User: What surface does this nanobody cover on its target, a DJ-1/PfpI domain-containing protein from an Alphaproteobacteria bacterium?

Target: MLVLPGGVKALEKLRQEKHVPAFIARWNERRKPIASTCHGAQLLISAKVAKGRKLSAYYSIEDDVNNAGAQYVNAPFVVDGNLVSSPHYQWMGEWMNAAIDLARKA

Starting binder: QVQLQESGGGLVQAGGSLRLSCAASGSTFGISNMGWYRQAPGKQRELLASIDKKGNAVYADSVKDRFTISRDNAKNTVYLQINSLKPEDTAVYYCNSFLMISEYYARQYWGQGTQVTVSS

This is the structural model for those sequences.
């Protein structure tokens, strides 16, 4: 399972490293589980794997998610295929339970 | 502060349908998401569906073909239409809401629950 945690400073650097978005894209092409939270959706956007999906992310990047061709949902967690996403650490329990359930089905 | 009141539960035959309602009262304009959970005896509470204030809905895979969440903002009410009911859908169904109290936190509110019992 690939986990994309929050932390806007770290994610700003990681999304500029070509091999990071490329790895995420290959991981997603294999339909392997992805769990993203908070600003972690920035990596999904840079990897070009957000388009056509429902997902949640940190509340302040809703427009970024929608403009990337995804559908932003403000919910404790959102499951869309191999992707489980959450907007904030307060939902870590719910988010990680859903991510584990997704990984068990894979 | 938000109060949630569920209704619409009851006894139904397998293959039947129910429409659950959850009316929100109090400081409802800050509500960012409303959802439905259920808990069967001896099971963990599971999320079934949620809908945000813009009408974006998400569903658990186990129910996405049979259950529909909807929202009436004028009545501060969320609905769960539950179709093609099976005995394994027997549970207490809880309404839930999230109220944003800061840019970093939401406060969670729960209803008392409504019993759904599906007989064969």
């Amino acid at each position: 399972m690939l986990v994309l945690p929050g932390g806007v400073k770290a994610l700003e650097k990681l999304r500029q490293e070509k091999h990071v978005p490329a790895f995420i894209a290959r991981w997603n092409e294999r339909r392997k589980p992805i769990a993203s939270t908070c600003h972690g959706a920035q990596l999904l956007i840079s990897a070009k794997v957000a388009k056509g999906r429902k997902l949640s992310a940190y509340y302040s990047i809703e427009d970024d998610v929608n403009n990337a061709g995804a559908q932003y949902v403000n919910a404790p967690f959102v499951v869309d295929g191999n992707l489980v996403s959450s907007p904030h650490y307060q939902w870590m329990g719910e988010w990680m339970n859903a991510a584990i359930d997704l990984a068990r089905k894979a | 502060q938000v109060q949630l009141q569920e209704s619409g539960g009851g006894l139904v035959q397998a293959g039947g349908s129910l429409r659950l309602s959850c009316a929100a009262s109090g400081s409802t304009f800050g509500i960012s998401n409303m959802g439905w959970y259920r808990q069967a005896p001896g099971k963990q509470r599971e999320l079934l569906a949620s809908i945000d204030k813009k009408g974006n809905a998400v569903y658990a895979d186990s129910v996405k073909d049979r259950f529909t969440i909807s929202r009436d903002n004028a009545k501060n009410t969320v609905y769960l239409q539950i179709n093609s009911l099976k005995p394994e859908d027997t549970a207490v169904y809880y309404c839930n809401s999230f109220l944003m109290i800061s840019e970093y936190y939401a406060r969670q509110y729960w209803g008392q629950g409504t019993q759904v019992t599906v007989s064969s």

Expert: It covers mostly loops, around the target's Tyr58 and Tyr59, Asn74 to Phe77, and His88 to Trp91, plus neighboring strand and helix residues. All structures and outcomes here are computed, not measured. Numbering runs sequentially along each chain and follows no antibody scheme.

User: Binder Ser32 grazes target Asn74, and binder Met100 rests against target Tyr59. How do Ser32 to Tyr and Met100 to Phe change affinity?

Expert: They probably lower it, according to the prediction. No reliable pose emerges, so crowding by the rings is only a guess.

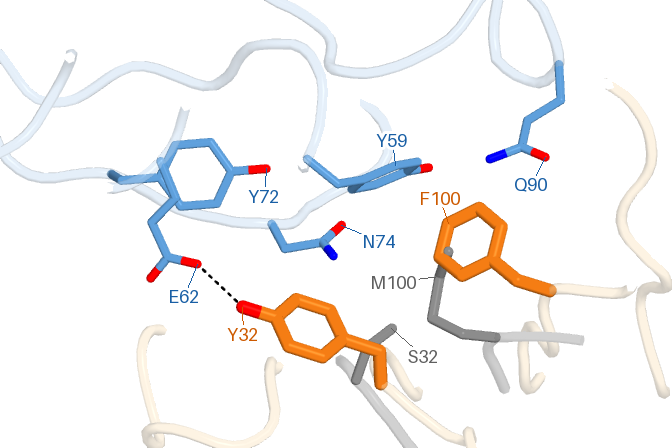
Ser32 to Tyr and Met100 to Phe near target Tyr59 and Asn74, with old side chains gray, new ones orange and target residues blue. Here and below, any dashes link polar atoms that lie close in one sampled model; the text goes by what most predictions agree on, which may be fewer bonds.

User: Binder Asp52 hydrogen-bonds to target Asn74's backbone, and binder Tyr105 leans on target His88. Do Asp52 to Gln and Tyr105 to His weaken or strengthen the association?

Expert: They are predicted to weaken it. The binder's placement is uncertain, leaving no contacts to explain why.

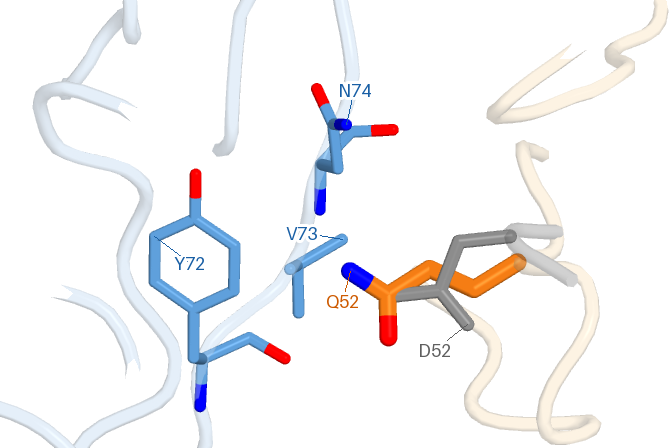
Asp52 to Gln beside target Tyr72, Val73 and Asn74.

User: Is Asp52 to Ser with Met100 to Ser an upgrade? The originals touch target Asn74 and Tyr59, respectively.

Expert: No, a predicted downgrade, again without a dependable pose. Serine may be too short to maintain one or both contacts.

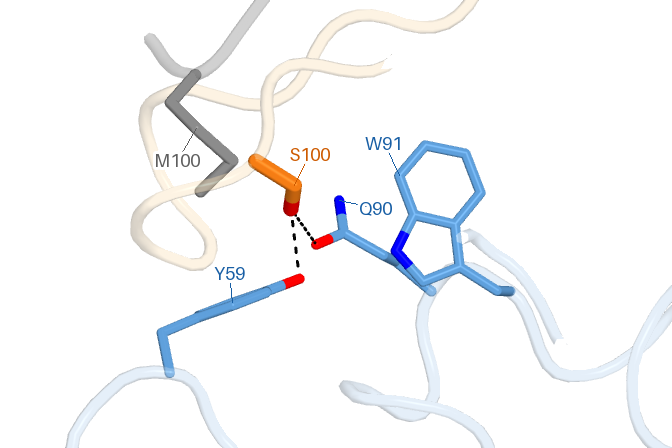
Met100 to Ser with target Tyr59, Gln90 and Trp91.

User: In CDR3, Ser102 has no stable partner, while Tyr105 meets target His88. Does Ser102 to Asp with Tyr105 to Glu improve binding, or is it a liability?

Expert: It greatly improves predicted binding, and this becomes the parent sequence, the basis for further mutations. Asp102's backbone hydrogen-bonds to target His88, which Glu105 only brushes, and binder Ala106 gains packing against target Gln90. The acidic pair may favor a better-fitting loop shape, though neither earns credit alone.

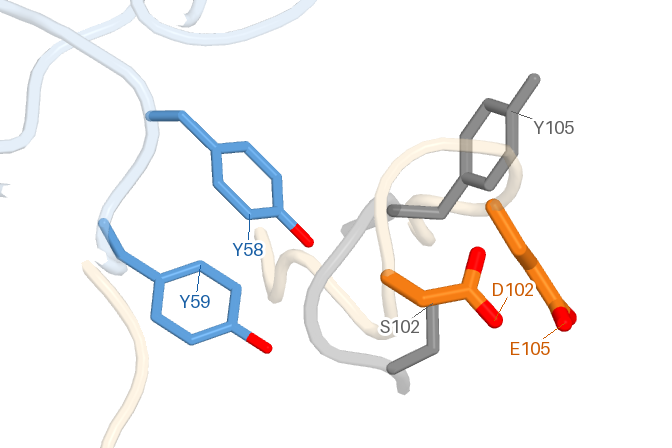
Ser102 to Asp and Tyr105 to Glu near target Tyr58 and Tyr59, with the old binder overlaid on the new pose.

User: Binder Met100 now touches target Tyr58, Tyr59, Pro87 and His88, and binder Ala106 touches target His88 and Gln90. How do Met100 to Glu and Ala106 to Leu change affinity?

Expert: They lower predicted affinity sharply. Glu100 keeps target Tyr59 and hydrogen-bonds to Asn74; Leu106 adds target Trp91 and a backbone hydrogen bond to Gln90. Those gains may not repay the lost methionine packing in this setting, and binder Tyr37 also loses target Glu94.

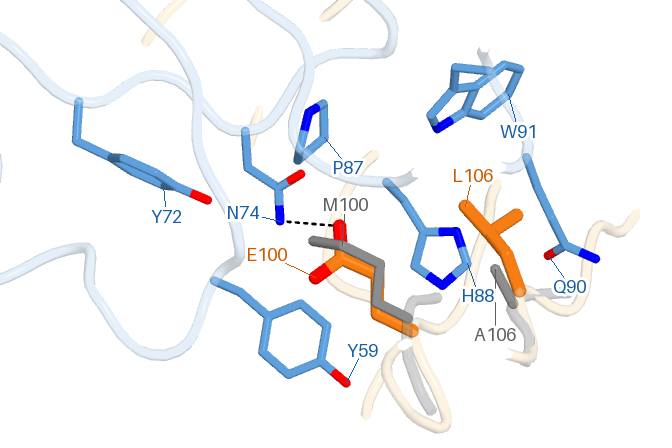
Met100 to Glu and Ala106 to Leu among target Tyr59, Asn74, His88, Gln90 and Trp91.

User: CDR1's Asn33 hydrogen-bonds to target Asn74's backbone, and CDR3's Phe98 nestles against target Asn74, Ala75, Pro76 and Trp91. Do Asn33 to His and Phe98 to Met weaken or strengthen the association?

Expert: They weaken the modelled association. His33 touches target Asn74, Pro76 and Trp91 without that hydrogen bond, while Met98 meets target Gln90 and Trp91. Losing either the bond or the broad phenyl ring could be responsible.

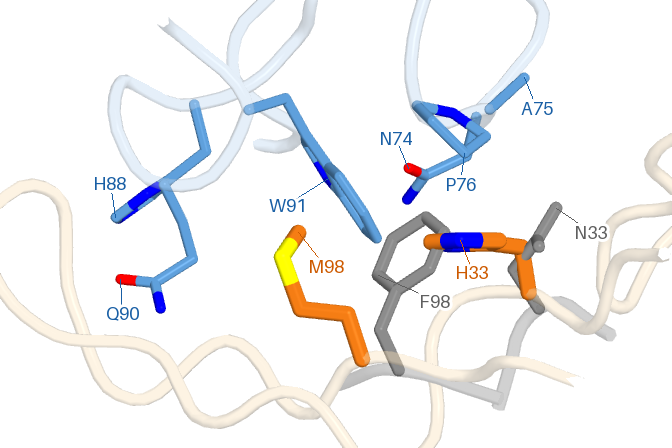
Asn33 to His and Phe98 to Met around target Asn74, Pro76 and Trp91.

User: Is Asn33 to Thr with Gln108 to Asn an upgrade? The originals contact target Asn74 and Trp91, respectively.

Expert: No, more of a predicted sidegrade, so the parent sequence stays. Thr33 preserves the bond to target Asn74, and Asn108 touches target Gln90 and Trp91. Binder Tyr37 trades target Glu94 for Trp91, among other shifts that may cancel out.

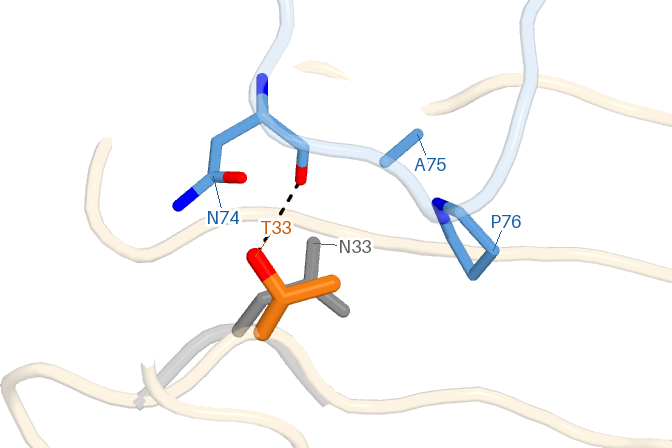
Asn33 to Thr beside target Asn74, Ala75 and Pro76.

User: CDR2's Asn56 hydrogen-bonds to target Gln71 and Tyr72, and binder Asp102 to target His88. Does Asn56 to Gly with Asp102 to Gly improve binding, or is it a liability?

Expert: It's a serious predicted liability, with no trustworthy pose. Glycine removes the polar side chains and may loosen both loops.

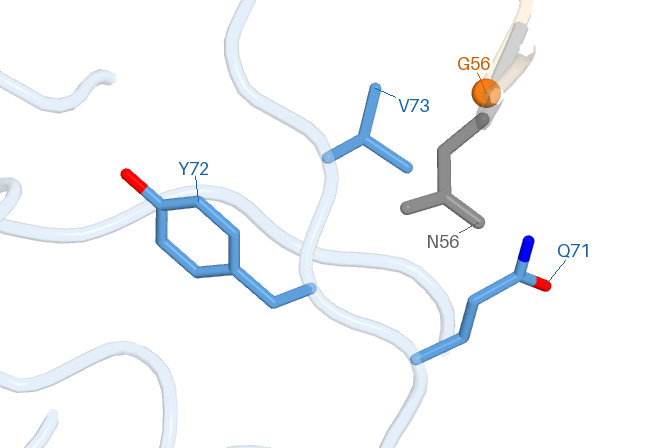
Asn56 to Gly beside target Gln71, Tyr72 and Val73.

User: In CDR3, Ile101 skims target Tyr59, and Tyr104's backbone hydrogen-bonds to target Tyr89. How do Ile101 to Phe and Tyr104 to Met change affinity?

Expert: They are expected to lower it greatly. The loop's shape may suffer, but the pose is too uncertain to tell.

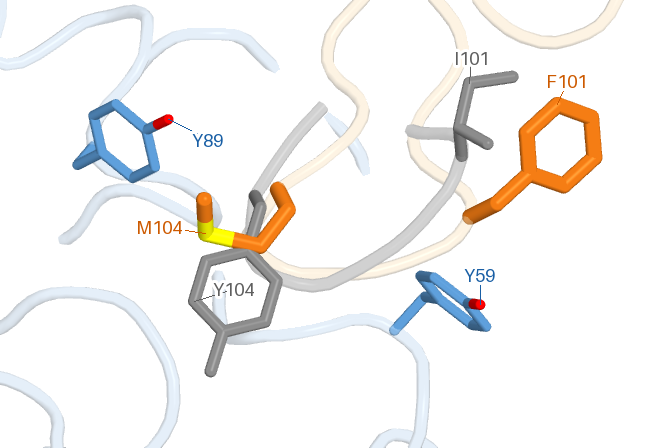
Ile101 to Phe and Tyr104 to Met, overlaid on the earlier pose, near target Tyr59 and Tyr89.

User: Binder Asn33 contacts target Asn74, and binder Ala106 meets target His88 and Gln90. Does combining Asn33 to Thr with Ala106 to Leu weaken or strengthen the association?

Expert: It strengthens the computed association, and both enter the parent sequence. Thr33 hydrogen-bonds to both backbone and side chain of target Asn74. Leu106 reaches target Trp91 and adds a backbone bond to Gln90, although binder Tyr37 loses target Glu94. A hydroxyl plausibly suits the amide, and leucine the aromatic ring. Each fares less well in its earlier pairing, so context seems to matter.

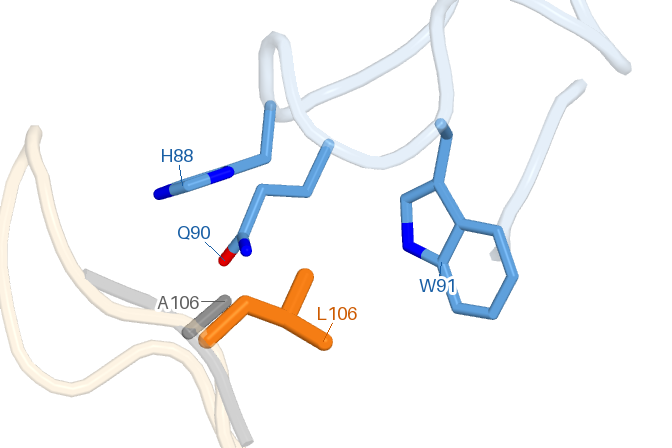
Ala106 to Leu with target His88, Gln90 and Trp91.

User: The backbones of binder Ile101 and Tyr104 now bond to target Tyr59 and Tyr89, respectively. Is Ile101 to Tyr with Tyr104 to Leu an upgrade?

Expert: No, a large predicted downgrade. Neither replacement holds a lasting contact, and binder Asp102 loses its bond to target His88. The original side chains may help position the backbone.

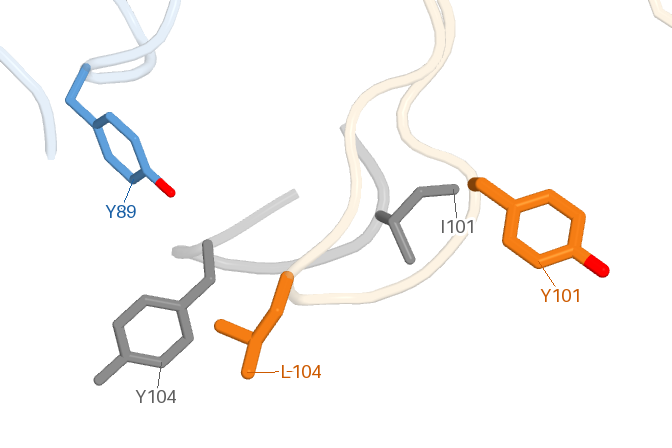
Ile101 to Tyr and Tyr104 to Leu with target Tyr89.

User: Binder Ala57 lightly touches target Lys54, and binder Tyr104 bonds to target Tyr89. Does Ala57 to Gln with Tyr104 to Gln improve binding, or is it a liability?

Expert: It's a liability in the model. Gln57 gains a backbone bond to target Lys54, but Gln104 scarcely reaches target Tyr89. Binder Asp102 and Leu106 lose their backbone bonds too, suggesting that CDR3 sits less well.

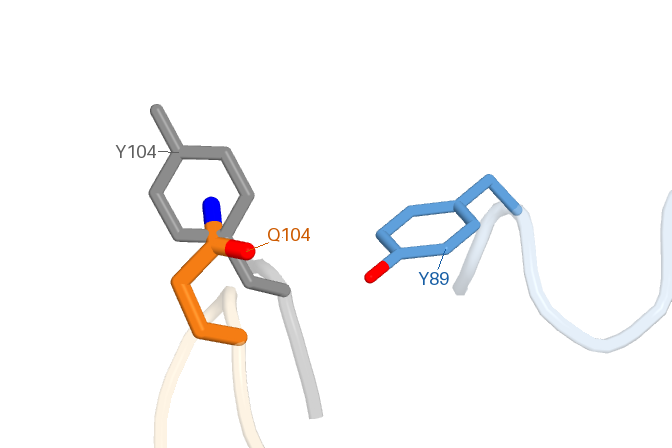
Tyr104 to Gln beside target Tyr89.

User: Binder Met100 lies against target Tyr58, Tyr59, Pro87 and His88, and binder Gln108 against target Trp91. How do Met100 to Glu and Gln108 to Asn change affinity?

Expert: They raise predicted affinity, and both join the parent sequence. Glu100 contacts target Tyr59 and His88 and hydrogen-bonds to Asn74, whose side chain loses its bond to binder Thr33. Asn108 keeps target Trp91, and binder Val58 gains target Lys54. Unlike in the earlier glutamate trial, packing on target His88 survives, which may help, but neither mutation is tested alone.

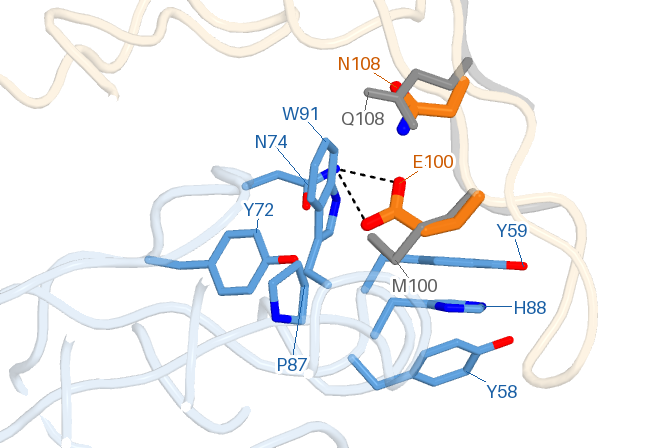
Met100 to Glu and Gln108 to Asn among target Tyr59, Asn74, His88 and Trp91.

User: Binder Asp102 bonds to target His88, and binder Leu106 covers target His88, Gln90 and Trp91. Do Asp102 to Asn and Leu106 to Arg weaken or strengthen the association?

Expert: They weaken the predicted association considerably. Asn102 has no stable contact, and Arg106 only grazes target His88 and Gln90. Lost nonpolar packing or a more positive loop may outweigh a new salt bridge between binder Asp61 and target Lys105.

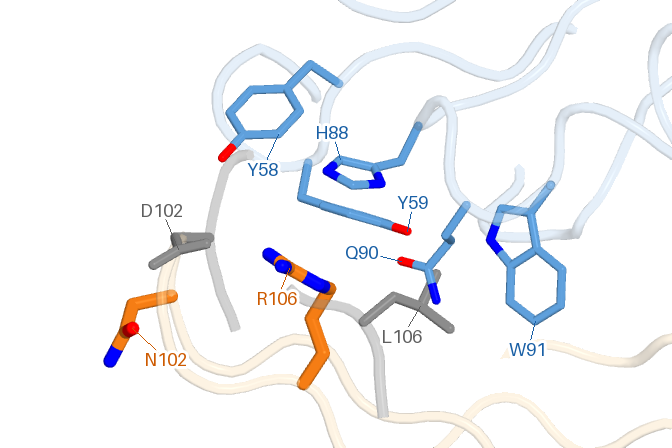
Asp102 to Asn and Leu106 to Arg near target His88, Gln90 and Trp91.

User: Binder Asn96 brushes target Trp91, while binder Glu100 spans target Tyr59, Asn74 and His88. Is Asn96 to Ser with Glu100 to Thr an upgrade?

Expert: No, a steep computed downgrade. Ser96 makes no steady contact, Thr100 keeps only target Tyr59, and binder Phe98 loses target Asn74 and Ala75. Threonine probably lacks the reach to bridge these loops.

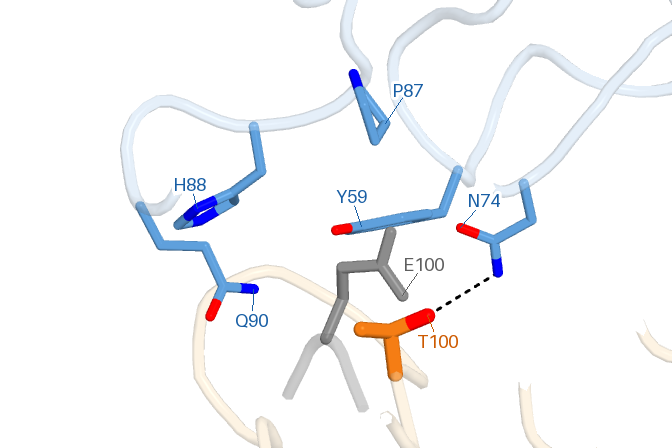
Glu100 to Thr with target Tyr59, Asn74 and His88.

User: Binder Phe98 touches target Asn74, Ala75, Pro76 and Trp91, and binder Asp102 bonds to target His88. Does Phe98 to Trp with Asp102 to Ser improve binding, or is it a liability?

Expert: It's a major predicted liability. Trp98 retains only target Pro76 and Trp91, and Ser102 merely skims target Tyr58. CDR1 gains bonds to target Asn74, but binder Val58 loses its packing. The larger ring or the missing aspartate may shift the binder.

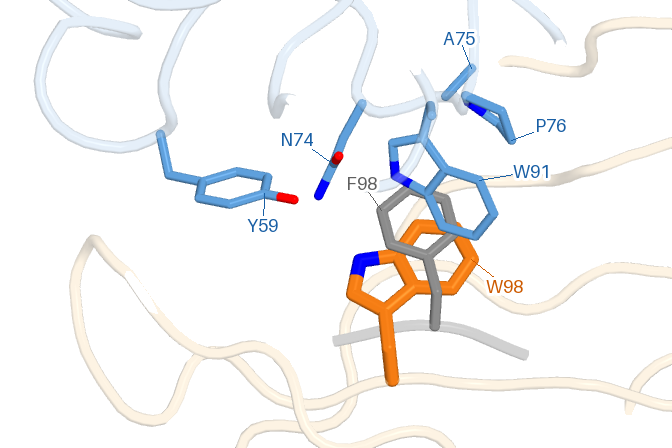
Phe98 to Trp among target Asn74, Ala75, Pro76 and Trp91.

User: The binder's own Lys54 forms a salt bridge with target Glu62, and its Phe98 occupies that same patch by target Pro76. How do Lys54 to Ser and Phe98 to Val change affinity?

Expert: They are expected to lower it substantially. Ser54 hardly reaches target Glu62, and Val98 touches only target Trp91. Lost charge pairing and lost packing could both contribute.

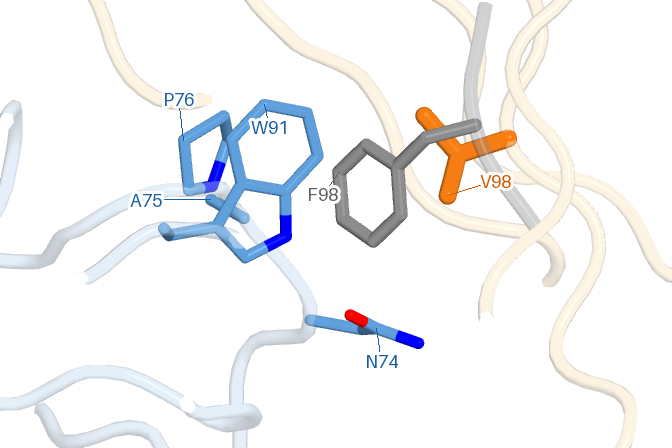
Phe98 to Val with target Asn74, Ala75, Pro76 and Trp91.

User: Binder Glu100 contacts target Tyr59, Asn74 and His88, and binder Glu103 rests on target Tyr58 with a backbone bond. Do Glu100 to Tyr and Glu103 to Val weaken or strengthen the association?

Expert: They greatly weaken the modelled association. Local contacts don't explain it: Tyr100 keeps the same partners, and Val103 adds a backbone bond to target Tyr59. The cost may lie with binder Asp102 and Leu106, which lose their backbone bonds.

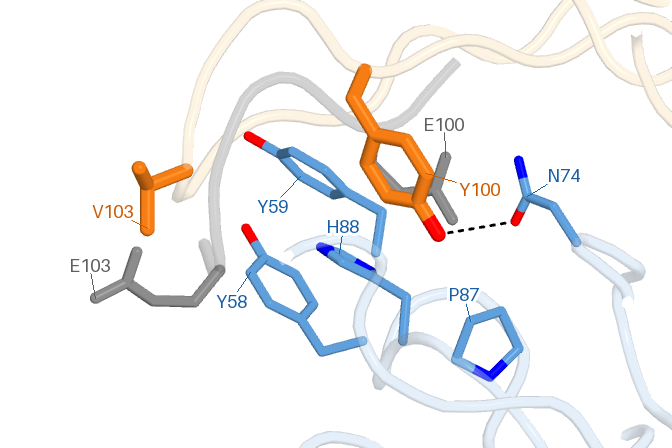
Glu100 to Tyr and Glu103 to Val near target Tyr58, Tyr59, Asn74 and His88.

User: Which design comes out best?

Expert: The one carrying Asn33 to Thr, Met100 to Glu, Ser102 to Asp, Tyr105 to Glu, Ala106 to Leu and Gln108 to Asn. It is predicted to bind far better than the start, with a confidently modelled interface.

Its sequence: QVQLQESGGGLVQAGGSLRLSCAASGSTFGISTMGWYRQAPGKQRELLASIDKKGNAVYADSVKDRFTISRDNAKNTVYLQINSLKPEDTAVYYCNSFLEIDEYELRNYWGQGTQVTVSS

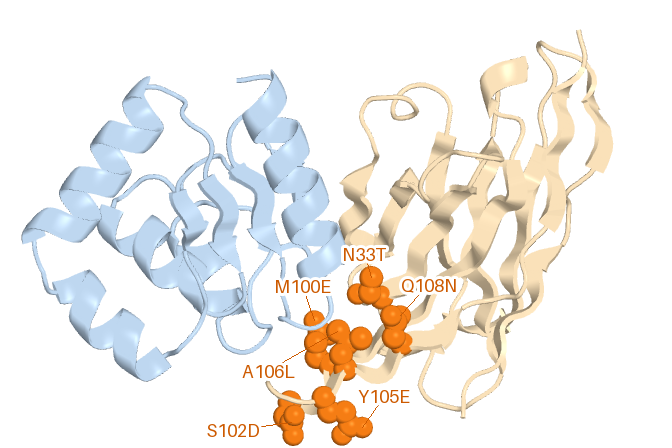
The final complex, with the target pale blue, the binder pale orange and side chains that differ from the start as orange spheres.

User: What does this target want from a binder?

Expert: The predictions favor a CDR3 whose backbone, at positions 101 to 104 and 106, hydrogen-bonds to target Tyr58, Tyr59 and His88 through Gln90. Acidic Asp102 and Glu105, with Ile101 and Tyr104, appear to support that shape. For packing, they favor binder Phe98's ring against target Pro76 and Trp91, nonpolar Leu106 beside that tryptophan, and binder Leu47 and Val58 around target Val73 to Val78.

They also favor polar binder residues Thr33, Asp52 and Glu100 around target Asn74, though the glutamate succeeds only alongside Thr33, Leu106 and Asn108. Binder Asn56 bonds to target Tyr72's backbone, and the binder's positive Lys54 pairs with target Glu62.

They disfavor variants that replace binder Phe98, Asp102 or Tyr104, put a ring at 101, shorten 100 or place arginine at 106. Since every trial pairs mutations, these single-position preferences remain inferences.